The surface this nanobody covered was made of short helices and neighbouring loops, with aromatic, aliphatic and proline side chains lying among polar residues and exposed backbone groups. It belonged to a LysM peptidoglycan-binding domain-containing protein from Actinomycetes, and the sequence used may be only one domain of that protein.

Target sequence: MASKHTTARGETLSGIAQDYYGDASLYPMIALVNKIANPDIIRVGQVLIIPDIGPDAPRHRVISGDTLSKLARRYYGDATLYDVIAIANSIPNPDRIDVGEVLIIPDIT

Starting nanobody: QLQLVESGGGLVQAGGSMRLSCAASRNVFNFYLGWHRQAPGKQRELVAKIFFSLTDYADSVKGRFTISRDNTKNTVYLQMNSLKVEDTAVYYCAAHDALRGRTYWGQGTQVTVSS

Structure prediction before any mutation:
């Protein structure tokens, strides 16, 4: 289940990612899910969805014909969120997923 | 260091189209990428930004310009359609590393739209 985070004065997306995930480099998952096209525009009191990648988040075993954008459309209703899945699974090229690979599907609900 | 090199500018007739390219010297996969422009005697202004699949545009170019990128070539593009004389400017590529809080700029490419 995703967390809701109300931003405080002086917070950054990378700092929030560090606090929730222990890894500041995961901030793009937060940016993408919250549609933050400009990182300078997070404001005090803004409520952010923090994707859940913990043990209760869905897992998906890749089958023939899967792409990350098809999976994002299936799980999120939004194919443009395919990079959320790529980042969570350390996939450097979103066009290359292997049949049989088990993917964490970040829970945004 | 990151180097950004713009190309594709030049002279184009009003109503025409042009595509700008910006090649990055290394991987910019997780950077906020964008195009800015500066007309003579004016301040530099944001034209378009892209971060993964998220895009944002200045109102003056919305519906006419499209930003895109090719991560395999470390390149960001600006497709400019229905060009107007008012679009005449030097166009700059920018890359913002939000993890380090640092912005890199290209040297610019001139776009001239003639009536």
């Amino acid at each position: 289940m995703a967390s809701k985070h109300t931003t405080a004065r002086g917070e950054t997306l990378s700092g929030i990612a560090q606090d929730y995930y222990g890894d500041a480099s995961l901030y793009p998952m937060i940016a993408l899910v919250n549609k933050i096209a400009n990182p300078d525009i997070i404001r005090v009191g803004q409520v952010l969805i923090i994707p859940d990648i913990g043990p209760d988040a869905p897992r998906h075993r890749v089958i023939s014909g899967d792409t990350l954008s098809k999976l994002a459309r299936r799980y999120y209703g939004d194919a443009t969120l395919y990079d959320v899945i790529a980042i969570a699974n350390s996939i450097p090229n979103p066009d290359r997923i292997d049949v049989g690979e088990v993917l964490i599907i970040p829970d945004i609900t | 260091q990151l180097q950004l090199v713009e190309s594709g500018g030049g002279l184009v007739q009003a109503g025409g189209s042009m595509r700008l390219s910006c090649a990055a010297s290394r991987n910019v996969f997780n950077f906020y990428l964008g195009w800015h422009r500066q007309a003579p005697g004016k301040q530099r202004e944001l034209v378009a930004k892209i971060f993964f699949s998220l895009t944002d545009y200045a109102d003056s170019v919305k519906g006419r310009f499209t930003i895109s990128r090719d991560n395999t070539k470390n390149t960001v593009y600006l497709q400019m359609n229905s060009l107007k004389v008012e679009d005449t400017a030097v166009y700059y590529c920018a890359a913002h590393d939000a993890l380090r809080g640092r912005t890199y700029w290209g040297q610019g490419t001139q776009v001239t739209v003639s009536s």

All structures and binding effects here were computed rather than measured, so they may be mistaken. Residues are numbered sequentially along each chain, not by an antibody scheme. Each step was made on the baseline, the best design up to that point.

At the start, the binder's CDR2 laid Phe51, Phe52 and Leu54 over the target region around Pro28, Ala31 and Leu32, while its Ser53 hydrogen-bonded to the backbone of target Thr80. Tyr32 of CDR1 covered the target loop from Ile36 to Pro39. Asn30 of CDR1 and Ala98 of CDR3 both met target Tyr27.

## Step 1: Asn30Leu

Asn30Leu in CDR1 left predicted binding about the same. Both residues hydrogen-bonded to target Tyr27 through their own backbone, which may explain why the side chain could be exchanged. The starting design remained the baseline.

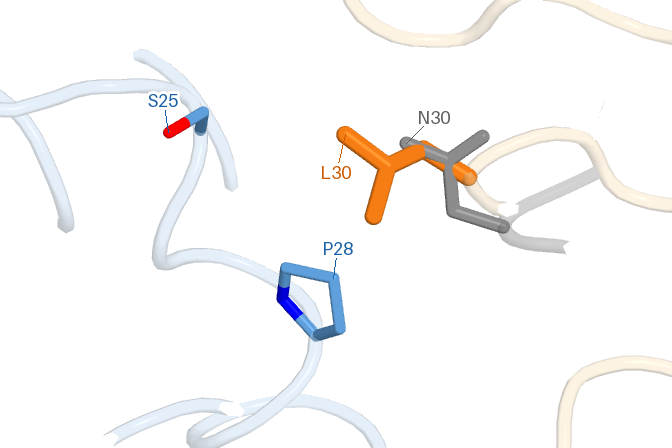
Asn30Leu near target Ser25 and Pro28, with the old side chain in gray, the new one in orange and target residues in blue. These views use one predicted model apiece and draw its polar contacts as dashes; some don't hold up in repeat predictions, and the text doesn't count them.

## Step 2: Ala98Pro

With Ala98Pro in CDR3, predicted binding was stronger. Proline stayed against target Tyr27 and gained a hydrogen bond from its backbone to target Ser14, although binder Tyr32 lost contact with target Asn38. Proline's ring restricts the backbone and may have held the loop in a suitable shape. The edit entered the baseline.

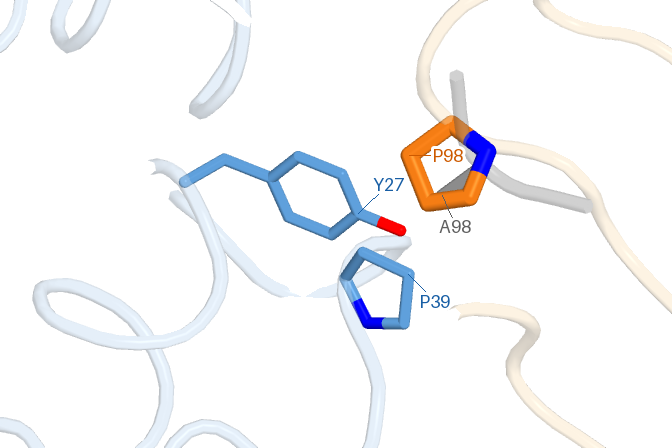
Ala98Pro beside target Tyr27 and Pro39.

## Step 3: Asn30Leu

Repeated with Pro98 present, Asn30Leu weakened predicted binding and was set aside. The backbone hydrogen bond to target Tyr27 persisted, so the contacts did not explain the difference from step 1.

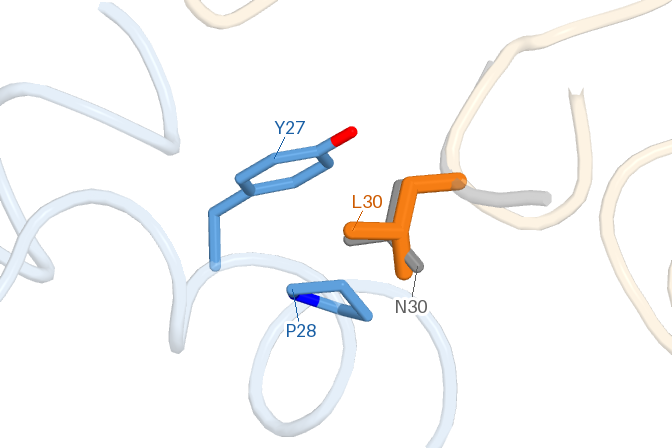
Asn30Leu beside target Tyr27 and Pro28.

## Step 4: Phe52Arg

Phe52Arg in CDR2 made predicted binding far weaker. Phenylalanine had rested against target Pro28, Leu32, Asp83 and Ile87, whereas the variant could not be placed reliably. Arginine can pair with aspartate, but its charge was probably a poor match for this mostly nonpolar patch. The baseline kept Phe52.

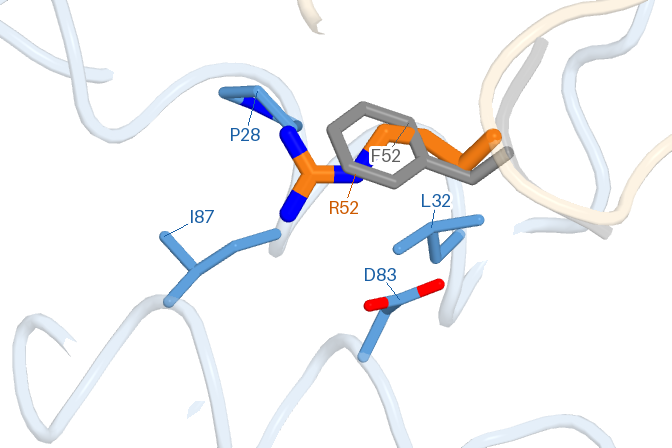
Phe52Arg laid onto the earlier pose, among target Pro28, Leu32, Asp83 and Ile87.

## Step 5: Phe29Lys + Asn30Leu + Arg102Gln

Together, Phe29Lys + Asn30Leu + Arg102Gln strengthened predicted binding, and all three were carried forward. In CDR1, Phe29 had made no lasting contact, but Lys29 hydrogen-bonded to the backbone of target Pro92. Leu30 preserved the backbone bond to target Tyr27, and position 102 in CDR3 had no consistent partner before or after. Lysine's long reach and terminal amine offered a plausible source of the gain, but no variant isolated that edit.

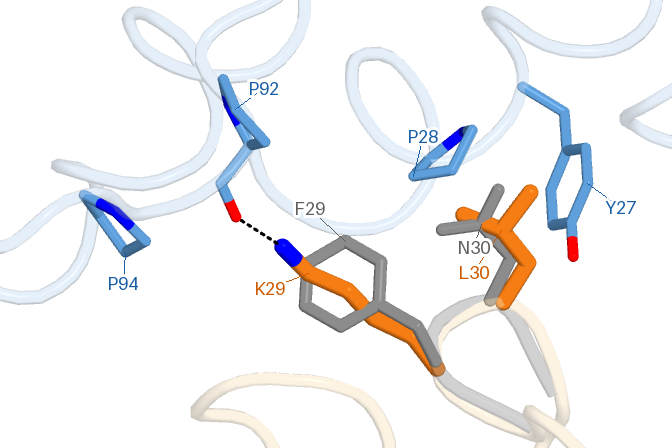
Asn30Leu and Phe29Lys with target Tyr27, Pro28, Pro92 and Pro94.

## Step 6: Tyr32Lys + Phe51Thr + Leu54Tyr

After Tyr32Lys + Phe51Thr + Leu54Tyr, predicted binding was much weaker, and the baseline stood. The original residues had covered the target from Tyr27 to Pro39, but the variant adopted another pose. Lys32 formed a hydrogen bond with target Tyr82 and a salt bridge with Asp83. Thr51 only grazed target Pro92, while Tyr54 lay against target Ser90 and Pro92 and hydrogen-bonded to the serine. The new polar contacts apparently could not replace the lost packing.

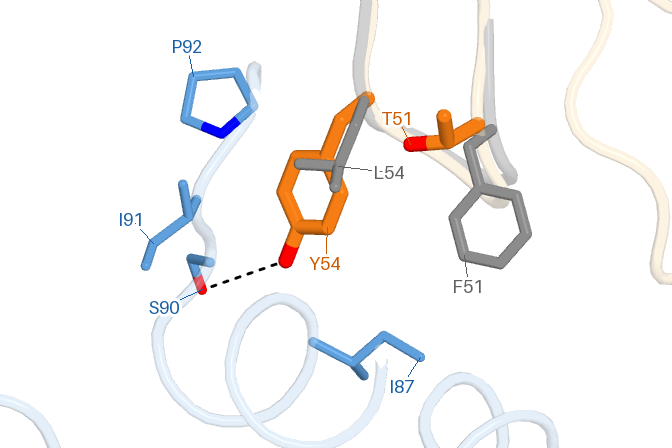
Leu54Tyr and Phe51Thr near target Ile87, Ser90, Ile91 and Pro92, with the old binder laid onto the new pose.

## Step 7: Phe51Tyr

Phe51Tyr in CDR2 sharply weakened predicted binding and was dropped. Phenylalanine had fitted against target Tyr27, Pro28 and Ala31, and no dependable pose emerged with tyrosine. The added hydroxyl may have lacked room or a hydrogen-bond partner there.

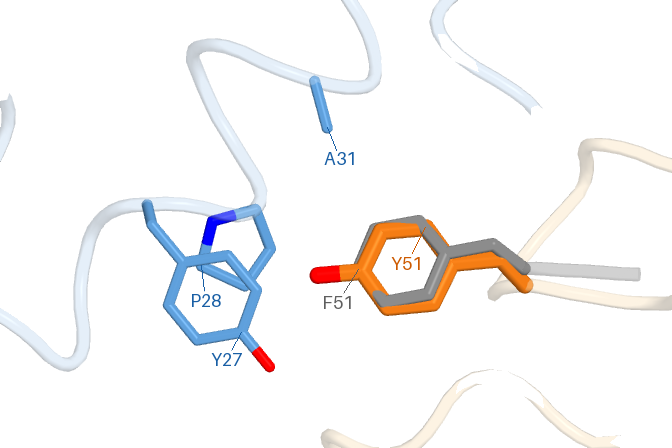
Phe51Tyr with target Tyr27, Pro28 and Ala31.

## Step 8: Ser53Arg

Predicted binding was weaker with Ser53Arg in CDR2. Serine's hydrogen bond to the backbone of target Thr80 gave way to arginine lying against target Tyr82. A short hydroxyl side chain seemed better suited to backbone at such close range, and Ser53 stayed.

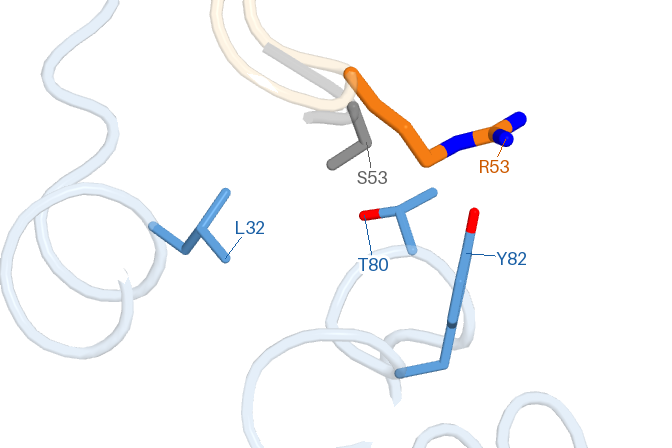
Ser53Arg with target Leu32, Thr80 and Tyr82.

## Step 9: Leu99Phe

Leu99Phe in CDR3 gave far weaker predicted binding and was not kept. Leucine had touched target Ala24 and Tyr27, while the variant's placement was uncertain. Since both side chains are hydrophobic, the size or flat shape of the ring was the likelier problem.

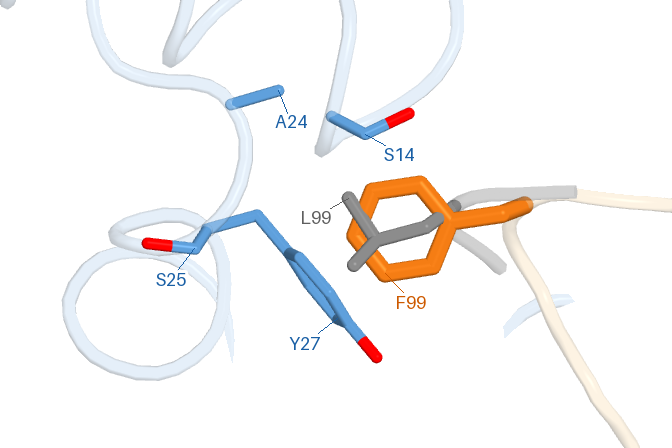
Leu99Phe near target Ser14, Ala24, Ser25 and Tyr27.

## Step 10: Tyr32Lys + Phe51Trp + Leu54Ala

Tyr32Lys + Phe51Trp + Leu54Ala weakened predicted binding greatly, leaving no trustworthy pose. The edits removed the tyrosine bonded to the backbone of target Ile36, enlarged the ring beside target Ala31, and shortened the leucine that had spanned target Leu32, Lys35, Ile36 and Ala37. Any of these could have been responsible. The baseline was unchanged.

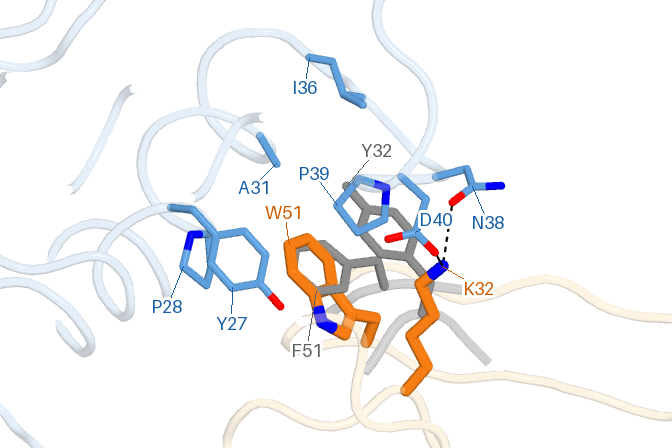
Phe51Trp and Tyr32Lys with target Tyr27, Pro28, Ala31, Ile36 and Asn38 to Asp40.

## Step 11: Pro98Phe

With Pro98Phe, predicted binding became far weaker. Proline had engaged target Ser14 and Tyr27, but the variant found no well-defined position. A bulky ring on a less constrained backbone may have disturbed the fit of CDR3. Pro98 was retained.

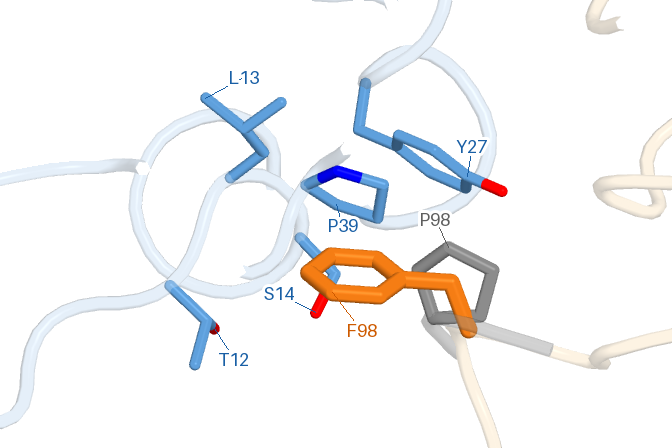
Pro98Phe near target Thr12, Leu13, Ser14, Tyr27 and Pro39.

## Step 12: Lys29Trp

Lys29Trp left predicted binding much weaker and was discarded. Lysine had reached the backbone of target Pro92, and the tryptophan variant could not be positioned with confidence. Earlier designs had tolerated phenylalanine without that bond, so tryptophan's greater bulk probably contributed.

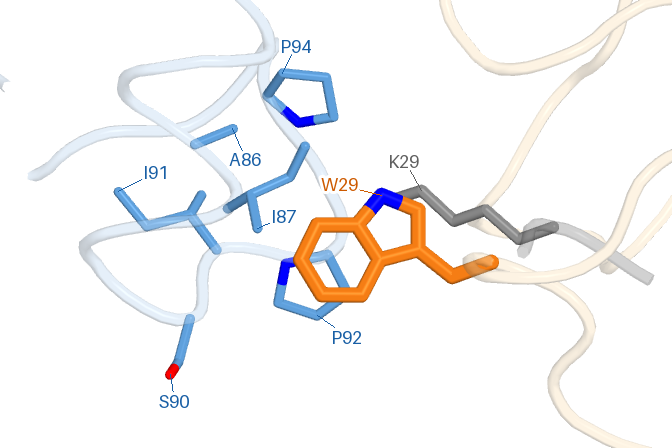
Lys29Trp near target Ala86, Ile87, Ser90 to Pro92, and Pro94.

## Step 13: Ser53Pro

Ser53Pro produced far weaker predicted binding, with no credible pose. Proline lacks the hydrogen-bond donors that serine could offer the backbone of target Thr80. It may also have distorted CDR2 between Phe52 and Leu54, which would explain a larger loss than with arginine. The baseline again kept serine.

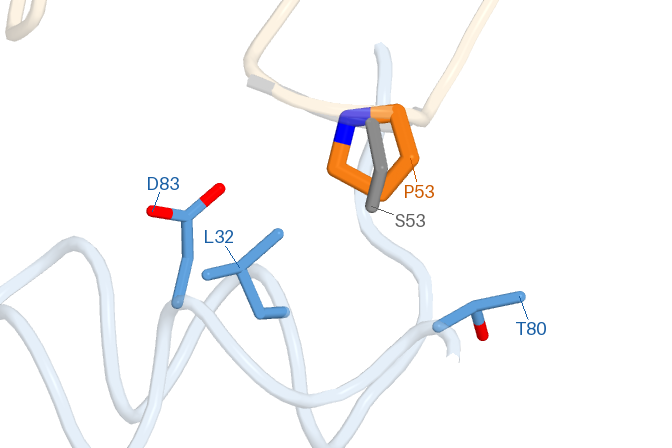
Ser53Pro with target Leu32, Thr80 and Asp83.

## Step 14: Lys49Asn

Lys49Asn in CDR2 made predicted binding stronger and joined the baseline. Lysine had lain against target Asn38 and hydrogen-bonded to it, whereas asparagine only brushed Ala37, Asn38 and Pro39. Meanwhile, binder Tyr32 regained contact with target Asn38, and binder His96 settled against target Pro39. The shorter side chain may have let its neighbours approach this loop, outweighing the lost bond.

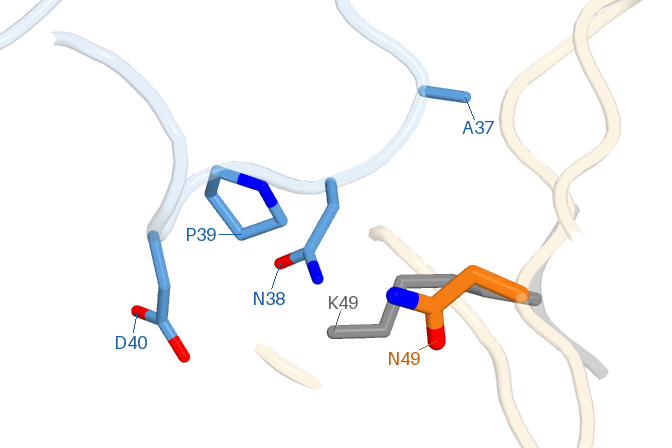
Lys49Asn beside target Ala37, Asn38, Pro39 and Asp40.

## Step 15: Pro98Phe

On the updated baseline, Pro98Phe again made predicted binding far weaker and was rejected. This time the ring was modelled against target Tyr27, Pro39 and Asp40, but the backbone bond to target Ser14 disappeared, and binder His96 lost target Pro39. Phenylalanine appeared to gain its contacts by displacing others.

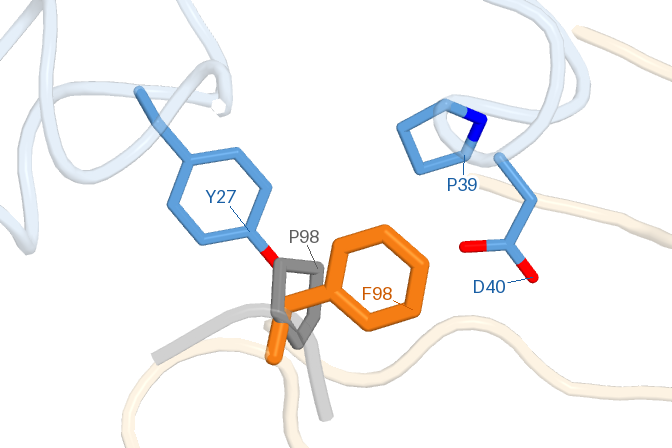
Pro98Phe with target Tyr27, Pro39 and Asp40.

## Step 16: Leu30Phe + His96Arg + Pro98Ala

Predicted binding was weaker after Leu30Phe + His96Arg + Pro98Ala, so the baseline held. Phe30 met target Pro28 and Ile87, Arg96 traded target Pro39 for a salt bridge with Asp40, and Ala98 touched target Tyr27 and Pro39. Binder Lys29 also gained a salt bridge with target Asp83. However, binder positions 30, 32 and 98 lost their hydrogen bonds to target Tyr27, Ile36 and Ser14, respectively. Those bonds may have been worth more than the charge pairs, which often contribute little when exposed to water.

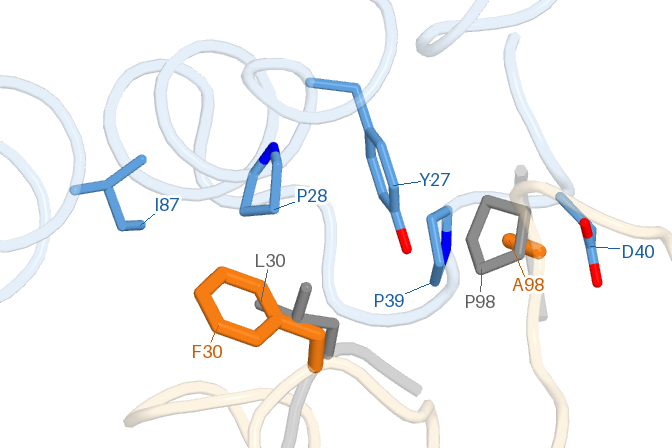
Pro98Ala and Leu30Phe with target Tyr27, Pro28, Pro39, Asp40 and Ile87.

## Step 17: Phe51Tyr

Tried with Asn49 present, Phe51Tyr once more gave much weaker predicted binding. Tyrosine touched target Tyr27, Pro28 and Ala31 just as phenylalanine had, so the contacts alone did not account for the loss. A penalty for burying the hydroxyl would fit both attempts. Phe51 stayed.

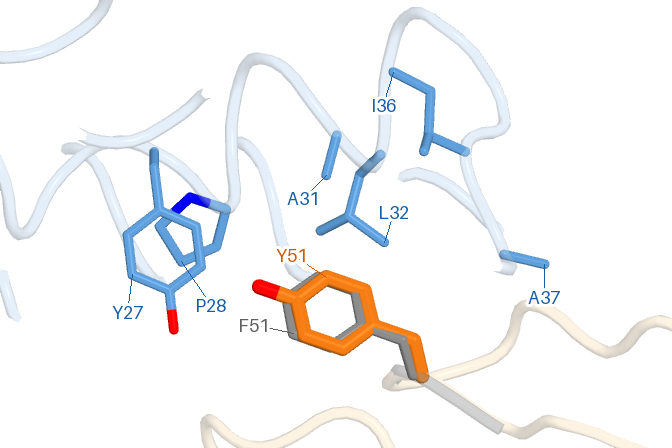
Phe51Tyr among target Tyr27, Pro28, Ala31, Leu32, Ile36 and Ala37.

## Step 18: Asn49Lys + His96Phe + Pro98Ala

Asn49Lys + His96Phe + Pro98Ala weakened predicted binding and was not adopted. Lys49 recovered its bond to target Asn38 while binder Tyr32 lost that residue, mirroring step 14. Phe96 kept contact with target Pro39. Ala98 kept both target Tyr27 and the bond to Ser14, which therefore did not require proline. Undoing two earlier gains probably explained the result, though the effect of Phe96 could not be separated.

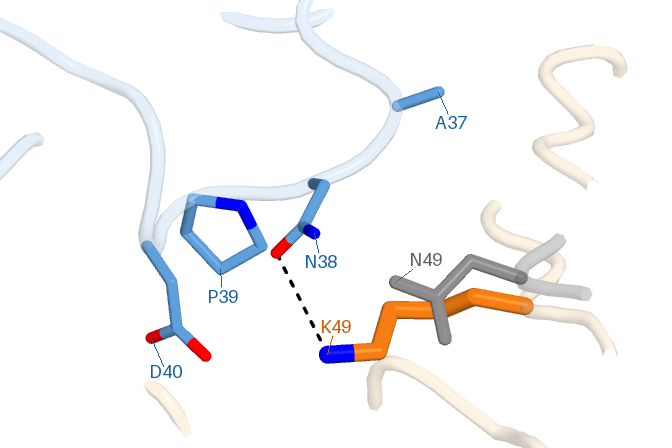
Asn49Lys beside target Ala37, Asn38, Pro39 and Asp40.

## Step 19: Phe52Val + Leu54Phe + Pro98Ile

With Phe52Val + Leu54Phe + Pro98Ile, predicted binding was far weaker, and the baseline was retained. Phe52 and Leu54 had both adjoined target Leu32, and Pro98 had met target Tyr27, but the variant had no reliable placement. All the replacements were nonpolar, suggesting that shape mattered as well as hydrophobicity, although no single edit could be blamed.

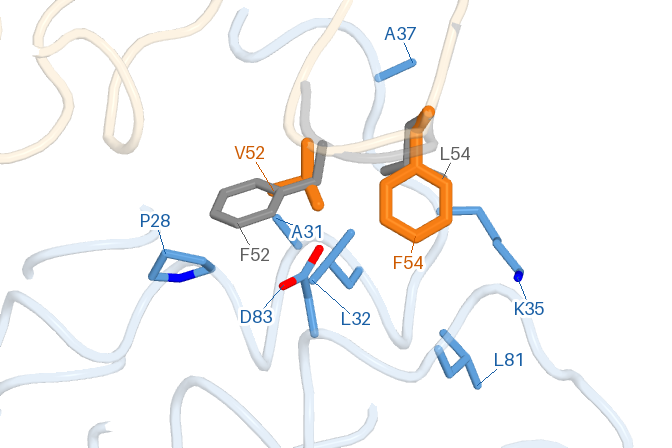
Leu54Phe and Phe52Val laid onto the earlier pose, near target Pro28, Ala31, Leu32, Lys35, Ala37, Leu81 and Asp83.

## The resulting design

The best design came from step 14 and carried Phe29Lys + Asn30Leu + Lys49Asn + Ala98Pro + Arg102Gln. Its predicted binding was far stronger than that of the starting nanobody, and its interface was modelled with moderate confidence.

Final sequence: QLQLVESGGGLVQAGGSMRLSCAASRNVKLFYLGWHRQAPGKQRELVANIFFSLTDYADSVKGRFTISRDNTKNTVYLQMNSLKVEDTAVYYCAAHDPLRGQTYWGQGTQVTVSS

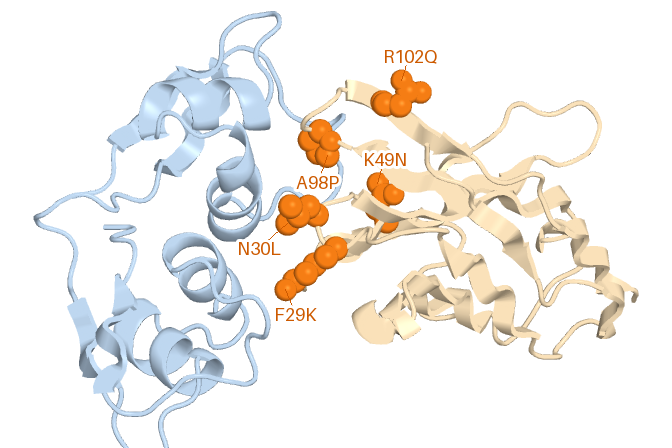
The whole final complex, with the target in pale blue, the binder in pale orange and side chains that differ from the start as orange spheres.

## What this target wants from a binder

The predictions favored a closely fitted hydrophobic centre in CDR2: Phe51 against target Tyr27, Pro28 and Ala31, Phe52 against Pro28, Leu32 and Ile87, and Leu54 against Leu32 and the following loop. Binder Tyr32 added an aromatic ring and a hydrogen bond along that loop, although it and Leu54 were changed only in combinations. In CDR3, the favored residues beside target Tyr27 were a compact, rigid Pro98 and an aliphatic Leu99.

Around that centre, the predictions favored a small hydrogen-bond donor at binder position 53 and the shorter asparagine over lysine at 49. A flexible donor at 29, reaching the backbone of target Pro92, was also supported, though less directly.

They argued against a charge at binder position 52, a hydroxyl on the ring at 51, arginine or proline at 53, phenylalanine at 98 or 99, and tryptophan at 29. They also favored preserving the existing packing and backbone hydrogen bonds over trading them for new salt bridges.